The target is a cupin domain-containing protein from the Bacteroidota/Chlorobiota group.

Target sequence: MNFRSISLFILILTLYACQQPSDEIIREYPTSLLNSTSFLDSVSTAIDGNKLSAPFDENTVINGWTIFIAPGDTQAFHDHNTNMFYFVFEGSLVEETIDGEKRIFNVGDGAISATNECHMNYSIDSDTAKVLLVMIGIDNINPTKPCQ

Starting minibinder sequence: MRLSVEIEPIDDNYFRLTIRLYPDDDDDDDDFYEMTFDVRKLDDDDAPDGEDNWEFTLTEERLVR

The two are predicted to dock like this:
């Protein structure tokens, strides 16, 4: 009677996929931490008070990126083709409409961008404003457009 | 439509982002589409000065109709 245990073939796959990226946390980053659990809760309007018009169907695309606005720099006047939400995780952001309304966002603040409101952005402190942007739209549509 | 967004900071280089889209303006409606992302800061040698690259990884999707 020979008991050679065979087969450890099966231990395989799913565990291997989960392991990786969590160890990339060693980077030095400013102490401004995201500590909010929810900053938008069942919101139906953009920052200008108009209803959200982002798509909601099988063609809906969610894309995200970050931008940095150094002291003295600006994002020139622009508008948006789709709703985007934005969230400040470092510094302070000013959004100024063409009519001169100013909206100030500190770490942990954010909103949903309007789709027909010409505005510009800049920082107000000596720190770079660092902002998460998320588009809710359709593939191949630039979320940003020139002011009319 | 209505939008809910939750951000859960894990550490300086990692947060979890949950986005829920409700098709109707009516608060009674339970229909939604929800995505959850792990968002991790990348160590990118080619990043412009003063910028960081972040990677969004979709980890969960739910469609409730």
């Amino acid at each position: 009677m020979n008991f050679r245990s065979i087969s450890l073939f099966i231990l395989i796959l799913t565990l291997y996929a989960c392991q990786q990226p969590s160890d990339e946390i060693i980077r030095e980053y400013p102490t401004s931490l995201l500590n909010s659990t929810s900053f938008l809760d069942s919101v139906s309007t953009a920052i200008d008070g108009n209803k959200l018009s982002a798509p909601f169907d099988e063609n809906t695309v969610i894309n995200g990126w970050t931008i940095f606005i150094a002291p003295g720099d600006t994002q020139a006047f622009h508008d948006h083709n789709t709703n985007m939400f934005y969230f400040v995780f470092e510094g302070s952001l000013v959004e100024e409409t063409i009519d001169g309304e100013k909206r100030i966002f500190n770490v942990g603040d954010g909103a949903i961008s309007a789709t027909n409101e010409c505005h510009m952005n800049y920082s107000i402190d000596s720190d770079t404003a660092k902002v998460l942007l998320v588009m809710i739209g359709i593939d191949n549509i630039n979320p940003t457009k020139p002011c009319q | 439509m209505r939008l809910s967004v939750e951000i859960e900071p894990i550490d300086d280089n990692y947060f979890r982002l949950t986005i829920r889209l409700y098709p109707d303006d009516d608060d009674d409606d339970d229909d939604f589409y929800e995505m959850t992302f792990d968002v991790r800061k990348l160590d990118d040698d080619d990043a412009p000065d003063g910028e960081d690259n972040w990677e969004f990884t979709l980890t969960e999707e739910r469609l409730v109709r």

All structures and binding outcomes here are computer predictions, not measurements.

What happens when binder proline 9, in the first strand, is mutated to valine?

Predicted binding is improved, and this variant becomes the parent sequence, the design that new variants are built on and compared with. Pro9 rests against target Leu34 and Asn35. In a shifted pose, Val9 forms a backbone hydrogen bond with target Asn35 and meets target Phe87. Valine has the backbone NH that proline lacks, which probably helps the strand pair with the target.

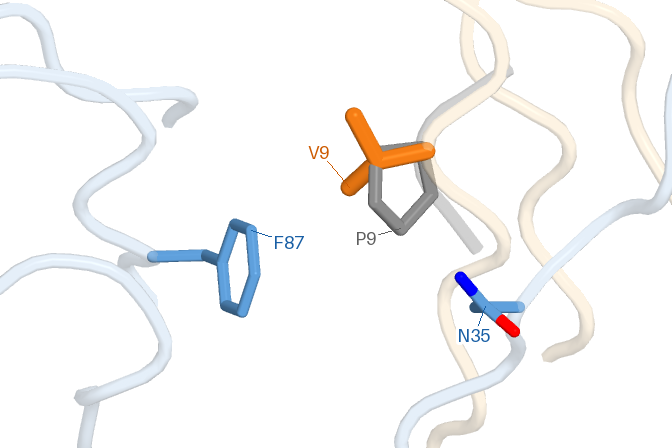
Proline 9 to valine near target Asn35 and Phe87, with the old side chain gray, the new one orange and target residues blue. Throughout, dashed lines are the polar contacts of just the one model drawn; the description keeps to bonds found in a majority of the models.

How does mutating binder phenylalanine 15 to leucine, in the second strand, affect the design?

The predicted effect is negative, so the parent sequence stays. Phe15 lies against target Phe89 and Leu132, whereas Leu15 reaches only Phe89. The pose moves, and binder Asp25 loses its salt bridge to target Lys51. Leucine may be too small to span this hydrophobic patch.

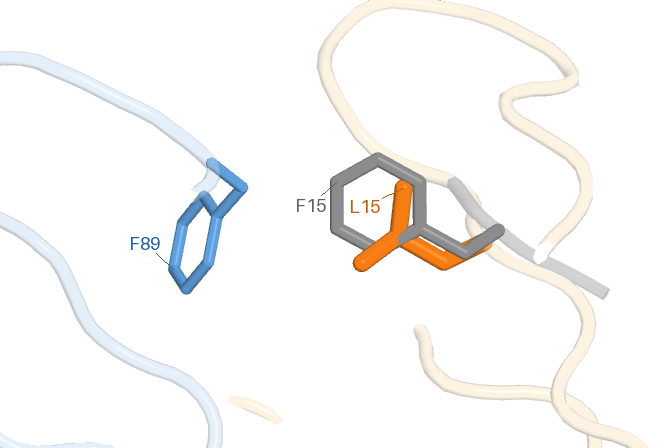
Phenylalanine 15 to leucine, beside target Phe89.

Suppose the binder takes valine 5 to alanine and isoleucine 10 to tyrosine in its first strand, plus glycine 50 to asparagine in a loop. How does it fare?

It comes out ahead in the prediction and becomes the parent sequence. Ala5 keeps valine's backbone hydrogen bonds to target Phe39 and Leu40, and its contacts with those residues and Phe85. Tyr10 gives up a contact with target Pro30, and Asn50 only grazes target Phe68, where glycine had a backbone hydrogen bond. As the pose adjusts, binder Leu3, Leu17 and Ile19 gain contacts with target Phe85, Phe39 and Val134, respectively. A smaller residue 5 might let these surfaces close together, but no single mutation can be credited.

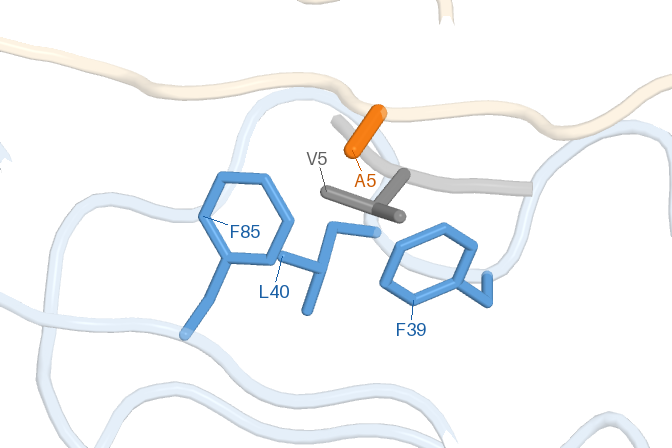
Valine 5 to alanine, with target Phe39, Leu40 and Phe85.

What follows from mutating binder phenylalanine 56, in the fourth strand, to aspartate?

Predicted binding is reduced, and the mutation is dropped. The ring covers target Gly64, Trp65, Thr66 and Leu132. In an altered pose, Asp56 still touches Trp65 and Thr66 and hydrogen bonds to the Thr66 backbone, but leaves Gly64 and Leu132. That bond apparently cannot repay the lost nonpolar surface.

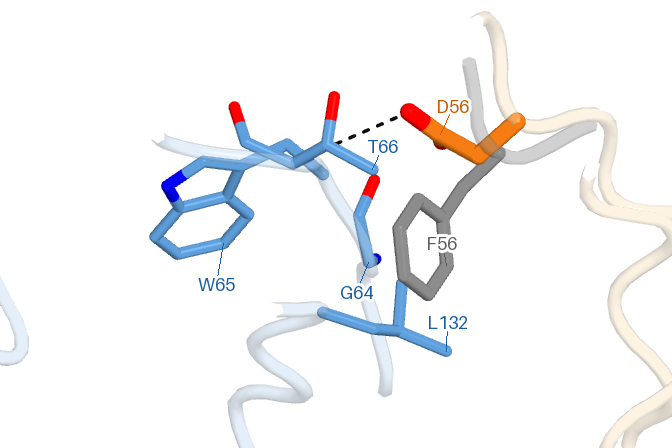
Phenylalanine 56 to aspartate, with target Gly64, Trp65, Thr66 and Leu132.

What if binder leucine 3 to valine, in the first strand, is combined with aspartate 49 to proline and glutamate 51 to tyrosine in the loop?

The combination is predicted to be harmful and is not kept. Val3 retains its backbone pairing and target Phe85 but no longer reaches target Leu40, Ile112 or Ile136. Pro49 loses aspartate's contact with target Phe68 and salt bridge to target Lys130. Tyr51 trades hydrogen bonds to target Thr66 and Phe68 for contact with target Trp65. The pose also shifts, and the cost cannot be assigned to one mutation.

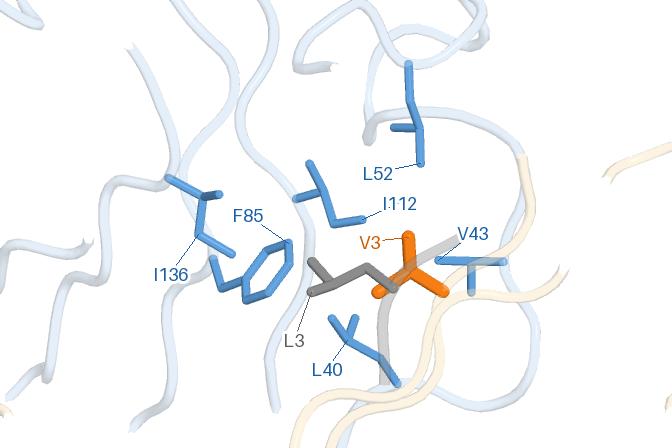
Leucine 3 to valine, with target Leu40, Val43, Leu52, Phe85, Ile112 and Ile136.

How does the binder respond to asparagine 50 to proline in that loop?

This variant falls behind in the prediction, leaving the parent sequence in place. Asn50 only brushes target Phe68, and Pro50 has no lasting target contact. Binder Asp49 loses target Phe68 and Lys130, and binder Ile19 loses target Val134. Proline may restrict the loop's shape, though the contacts do not establish a cause.

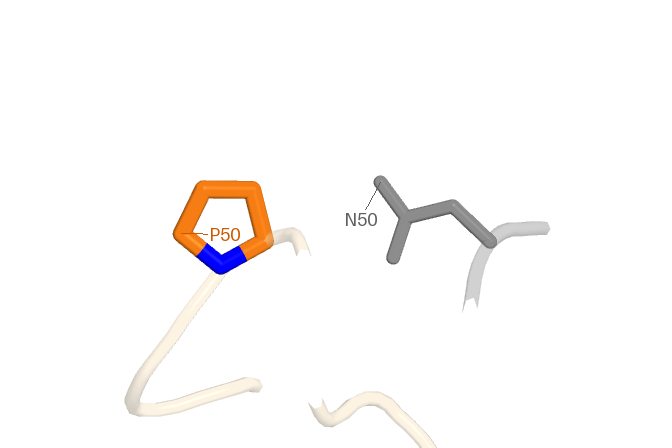
Asparagine 50 to proline, with no target residue near enough to draw.

What is the effect of binder leucine 3 to phenylalanine?

Predicted binding is essentially unchanged, so leucine stays. Phe3 preserves the backbone hydrogen bonds to target Ser42 and Val43 and the packing against target Phe85, Ile112 and Ile136. It exchanges target Leu40 for Leu52 and Ala54. This hydrophobic region seems to have room for a ring without rewarding it.

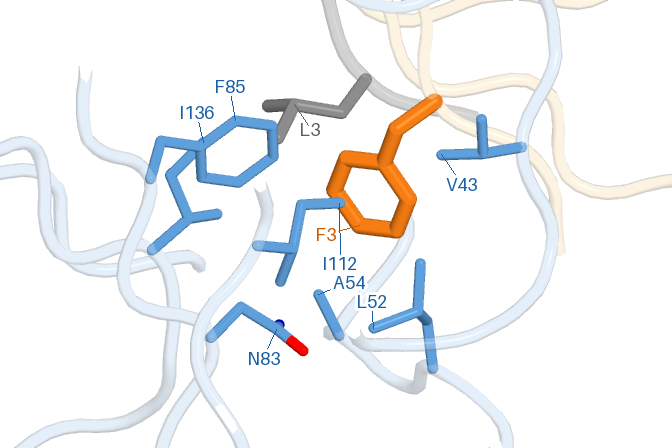
Leucine 3 to phenylalanine, among target Val43, Leu52, Ala54, Phe85, Ile112 and Ile136.

And what of leucine 42 to valine, in a binder loop?

The mutation is predicted to be harmless but is not adopted. Neither side chain makes steady contact with the target. Binder Arg2, Glu8 and Val9 gain contacts, while binder Ile19 and Asp49 lose the same ones as in the Pro50 variant. Those losses therefore need not lower predicted binding.

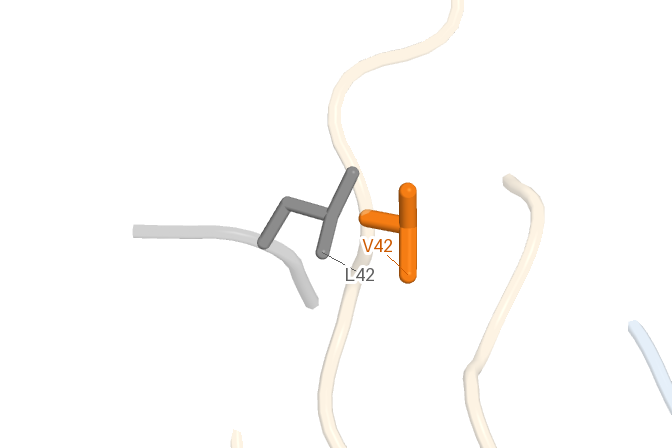
Leucine 42 to valine, with no target residue within drawing range.

What does mutating binder alanine 5 to lysine do?

Predicted binding is sharply reduced, and alanine stays. Lys5 touches only target Phe85, losing both packing and backbone hydrogen bonds with target Phe39 and Leu40. Binder Leu3 also loses its backbone bond to target Ser42. A long, charged side chain in this nonpolar spot probably pries the paired strands apart.

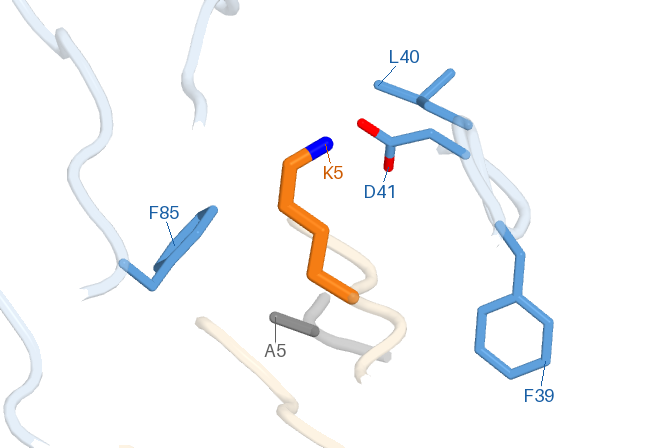
Alanine 5 to lysine, with target Phe39, Leu40, Asp41 and Phe85.

How does binder alanine 5 to leucine compare with the parent sequence?

It comes out behind in the prediction and is set aside. Leu5 keeps alanine's backbone bonds and touches target Leu40 and Phe85, but no longer packs against target Phe39. Binder Leu3 loses target Leu40 and Phe85, and binder Leu17 loses target Phe39. Even a hydrophobic side chain seems to crowd its neighbours here when it is this large.

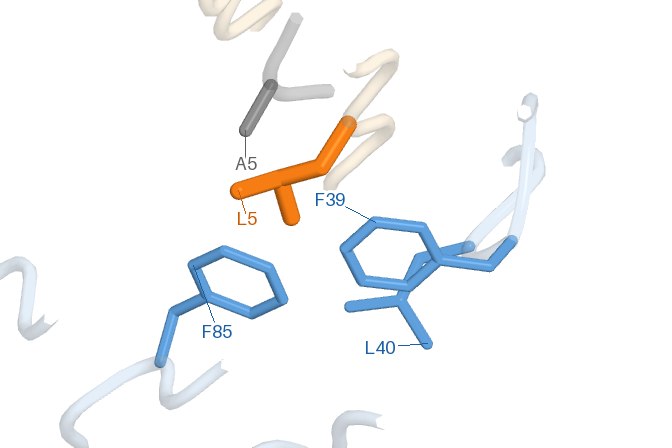
Alanine 5 to leucine, with target Phe39, Leu40 and Phe85.

What results when the binder carries alanine 5 to tyrosine, glutamate 6 to arginine and aspartate 25 to threonine together?

The predicted effect is strongly negative, and none is kept. Tyr5 touches the same target residues as alanine but loses the backbone bond to Phe39. Arg6 moves from target Ser38 to Thr37 and Phe39, and loop residue Thr25 cannot keep the salt bridge to target Lys51. In the shifted pose, binder Ile7 loses its backbone bond to target Thr37. Crowding at position 5 would fit the lysine and leucine results, but the other mutations may contribute.

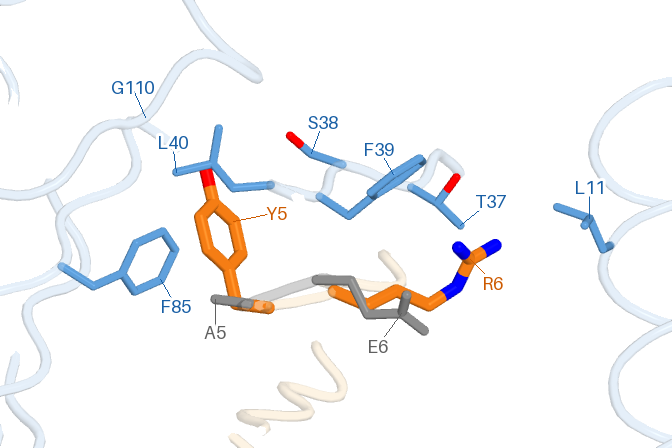
Alanine 5 to tyrosine and glutamate 6 to arginine, near target Thr37, Ser38, Phe39, Leu40 and Phe85.

How does the design fare with binder glutamate 51 to arginine?

Predicted binding is greatly improved, making this the new parent sequence. Glu51 contacts target Thr66, Ile67 and Phe68, whereas Arg51 lies against target Trp65. The pose shifts: binder Val9 gains target Phe89 and binder Asp12 gains target Phe68 and Phe89, while binder Asp49 loses its salt bridge. Arginine's flat, positive end suits a tryptophan ring. Yet Tyr51 also reaches Trp65 in a combination predicted to be harmful, so the benefit may owe as much to the charge reversal or the new pose.

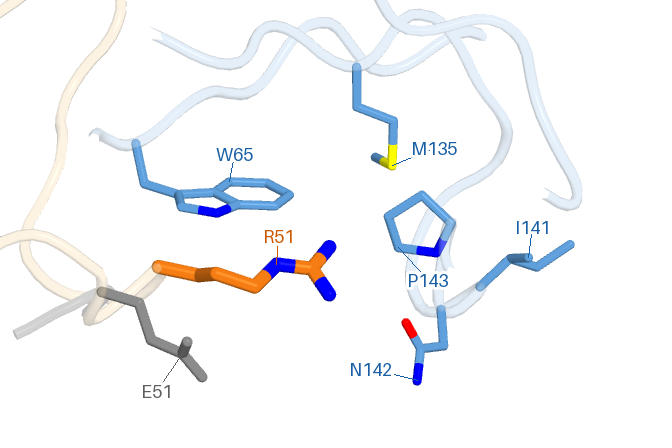
Glutamate 51 to arginine, with target Trp65, Met135, Ile141, Asn142 and Pro143.

What happens with leucine 21 to tyrosine in the binder's second strand?

Predicted binding is about the same, and the parent sequence stands. Both side chains rest on target Phe56, which binder Leu3 now touches too. Either large residue appears able to cover that ring.

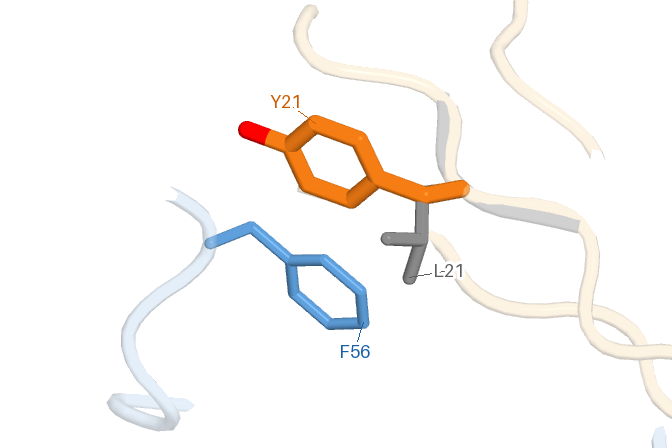
Leucine 21 to tyrosine, beside target Phe56.

What is the outcome of aspartate 11 to serine in the binder's first strand?

The predicted effect is neutral, so aspartate remains. Asp11 has no consistent target contact, and Ser11 just skims target Leu33. New contacts from binder Tyr14 to target Pro30 and from binder Arg16 to target Tyr29 bring no evident benefit, suggesting that this edge matters little.

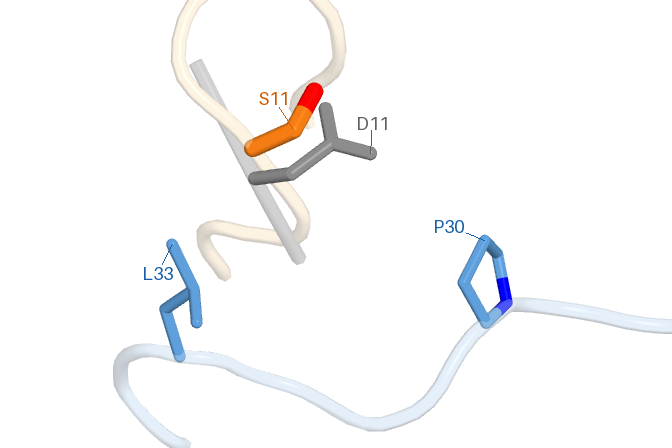
Aspartate 11 to serine, near target Pro30 and Leu33.

What if binder phenylalanine 15 is mutated to tyrosine?

The variant comes out far behind in the prediction and is discarded. Both rings contact target Thr66, Phe89 and Leu132, so their partners do not explain the drop. Nearby, binder Val9 loses target Phe89 and binder Asp12 loses target Lys130. The added hydroxyl may lack room or a polar partner in this largely hydrophobic site.

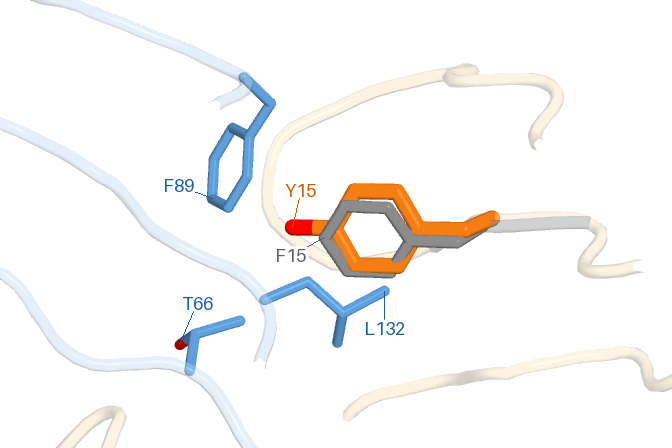
Phenylalanine 15 to tyrosine, with target Thr66, Phe89 and Leu132.

How does binder leucine 3 to tyrosine turn out?

The mutation is predicted to be harmless, with no gain, and leucine is retained. Tyr3 keeps the backbone pairing and target Phe85, swapping target Leu40 and Ile112 for Leu52 and Phe56. As with phenylalanine here, the new packing seems to balance the old.

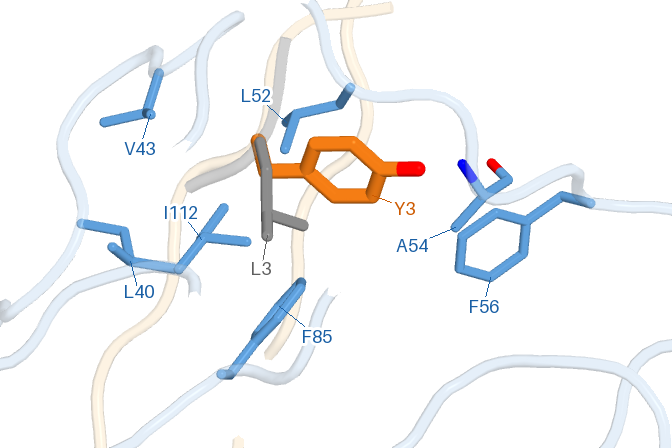
Leucine 3 to tyrosine, among target Leu40, Val43, Leu52, Phe56, Phe85 and Ile112.

What comes of combining binder leucine 3 to phenylalanine, serine 4 to asparagine and tyrosine 22 to glutamate?

Predicted binding is effectively unchanged, so the parent sequence stays. Phe3 keeps target Phe85 and gains Leu52 in place of Leu40 and Ile112. Asn4 hydrogen bonds to the backbone of target Ser42, just as serine does. Position 22, in the second strand, has no steady target contact either way. The set is tolerated, though opposing effects could be hidden within it.

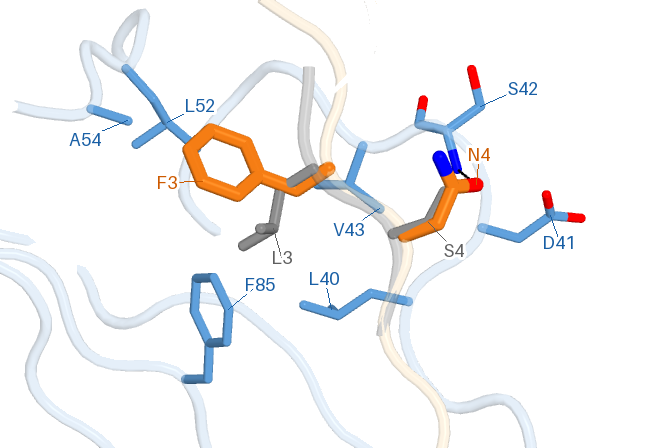
Leucine 3 to phenylalanine and serine 4 to asparagine, near target Leu40, Ser42, Val43, Leu52 and Phe85.

What does binder phenylalanine 56 to isoleucine bring?

It is predicted to be very harmful, and phenylalanine stays. In the current pose the ring covers target Ile62, Asn63, Gly64 and Val134. Ile56 keeps the others but misses Val134, and binder Leu17 loses target Phe39. Together with the aspartate result, this suggests that the position needs the ring's reach and flat shape as well as its hydrophobicity.

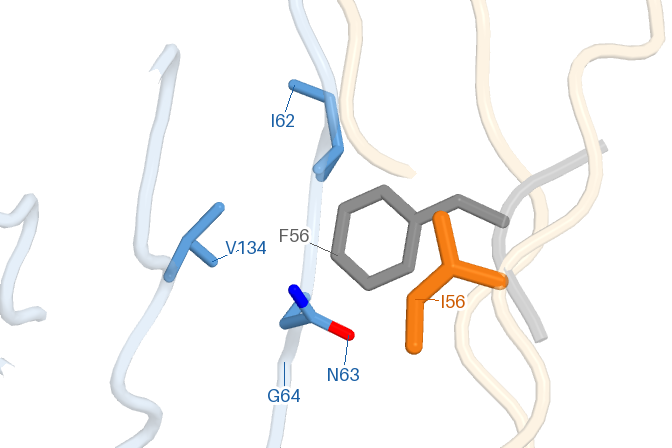
Phenylalanine 56 to isoleucine, with target Ile62, Asn63, Gly64 and Val134.

How does phenylalanine 37 to leucine, in the binder's third strand, affect the prediction?

Predicted binding is unchanged or nearly so, and the mutation is not carried forward. Both residues touch target Ile62, and no other contact changes. A medium-sized hydrophobic side chain seems sufficient here.

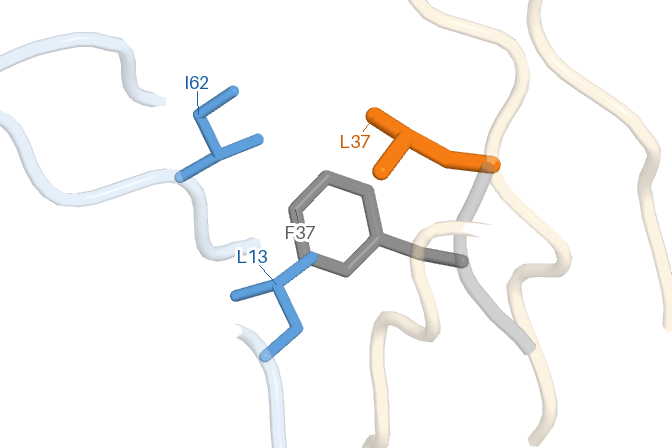
Phenylalanine 37 to leucine, with target Leu13 and Ile62.

The best design overall is the Arg51 variant, which comes out far ahead of the start in the prediction. It carries valine 5 to alanine, proline 9 to valine, isoleucine 10 to tyrosine, glycine 50 to asparagine and glutamate 51 to arginine.

Final binder sequence: MRLSAEIEVYDDNYFRLTIRLYPDDDDDDDDFYEMTFDVRKLDDDDAPDNRDNWEFTLTEERLVR

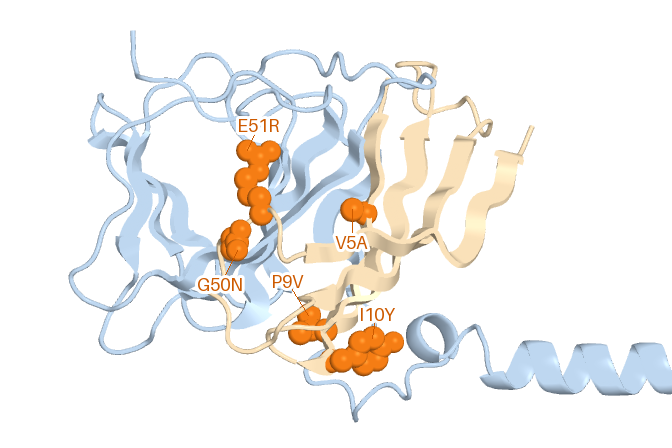
The final complex, with the target pale blue, the binder pale orange and side chains that differ from the start as orange spheres.

For this target, the predictions favor a binder whose first strand pairs through its backbone with the target, from Leu3 at target Ser42 and Val43, through Ala5 at target Phe39 and Leu40, to Ile7 at target Thr37. Binder position 5 does best small and nonpolar, and position 9 prefers valine to proline. Position 3 accepts leucine, phenylalanine or tyrosine against target Phe85.

Beyond that strand, the predictions favor phenylalanine at binder position 15, against target Thr66, Phe89 and Leu132, and at position 56, over target Ile62 to Gly64 and Val134. They also favor arginine over glutamate at position 51, beside target Trp65. Binder Leu17 and Ile19 complete the hydrophobic contact with target Phe85, while positions 21 and 37 tolerate the large side chains tried, and positions 11 and 42 appear to matter little. The mutations to avoid, as predicted, are bulky or charged residues at binder position 5, leucine or tyrosine at 15, aspartate or isoleucine at 56, and proline at 50.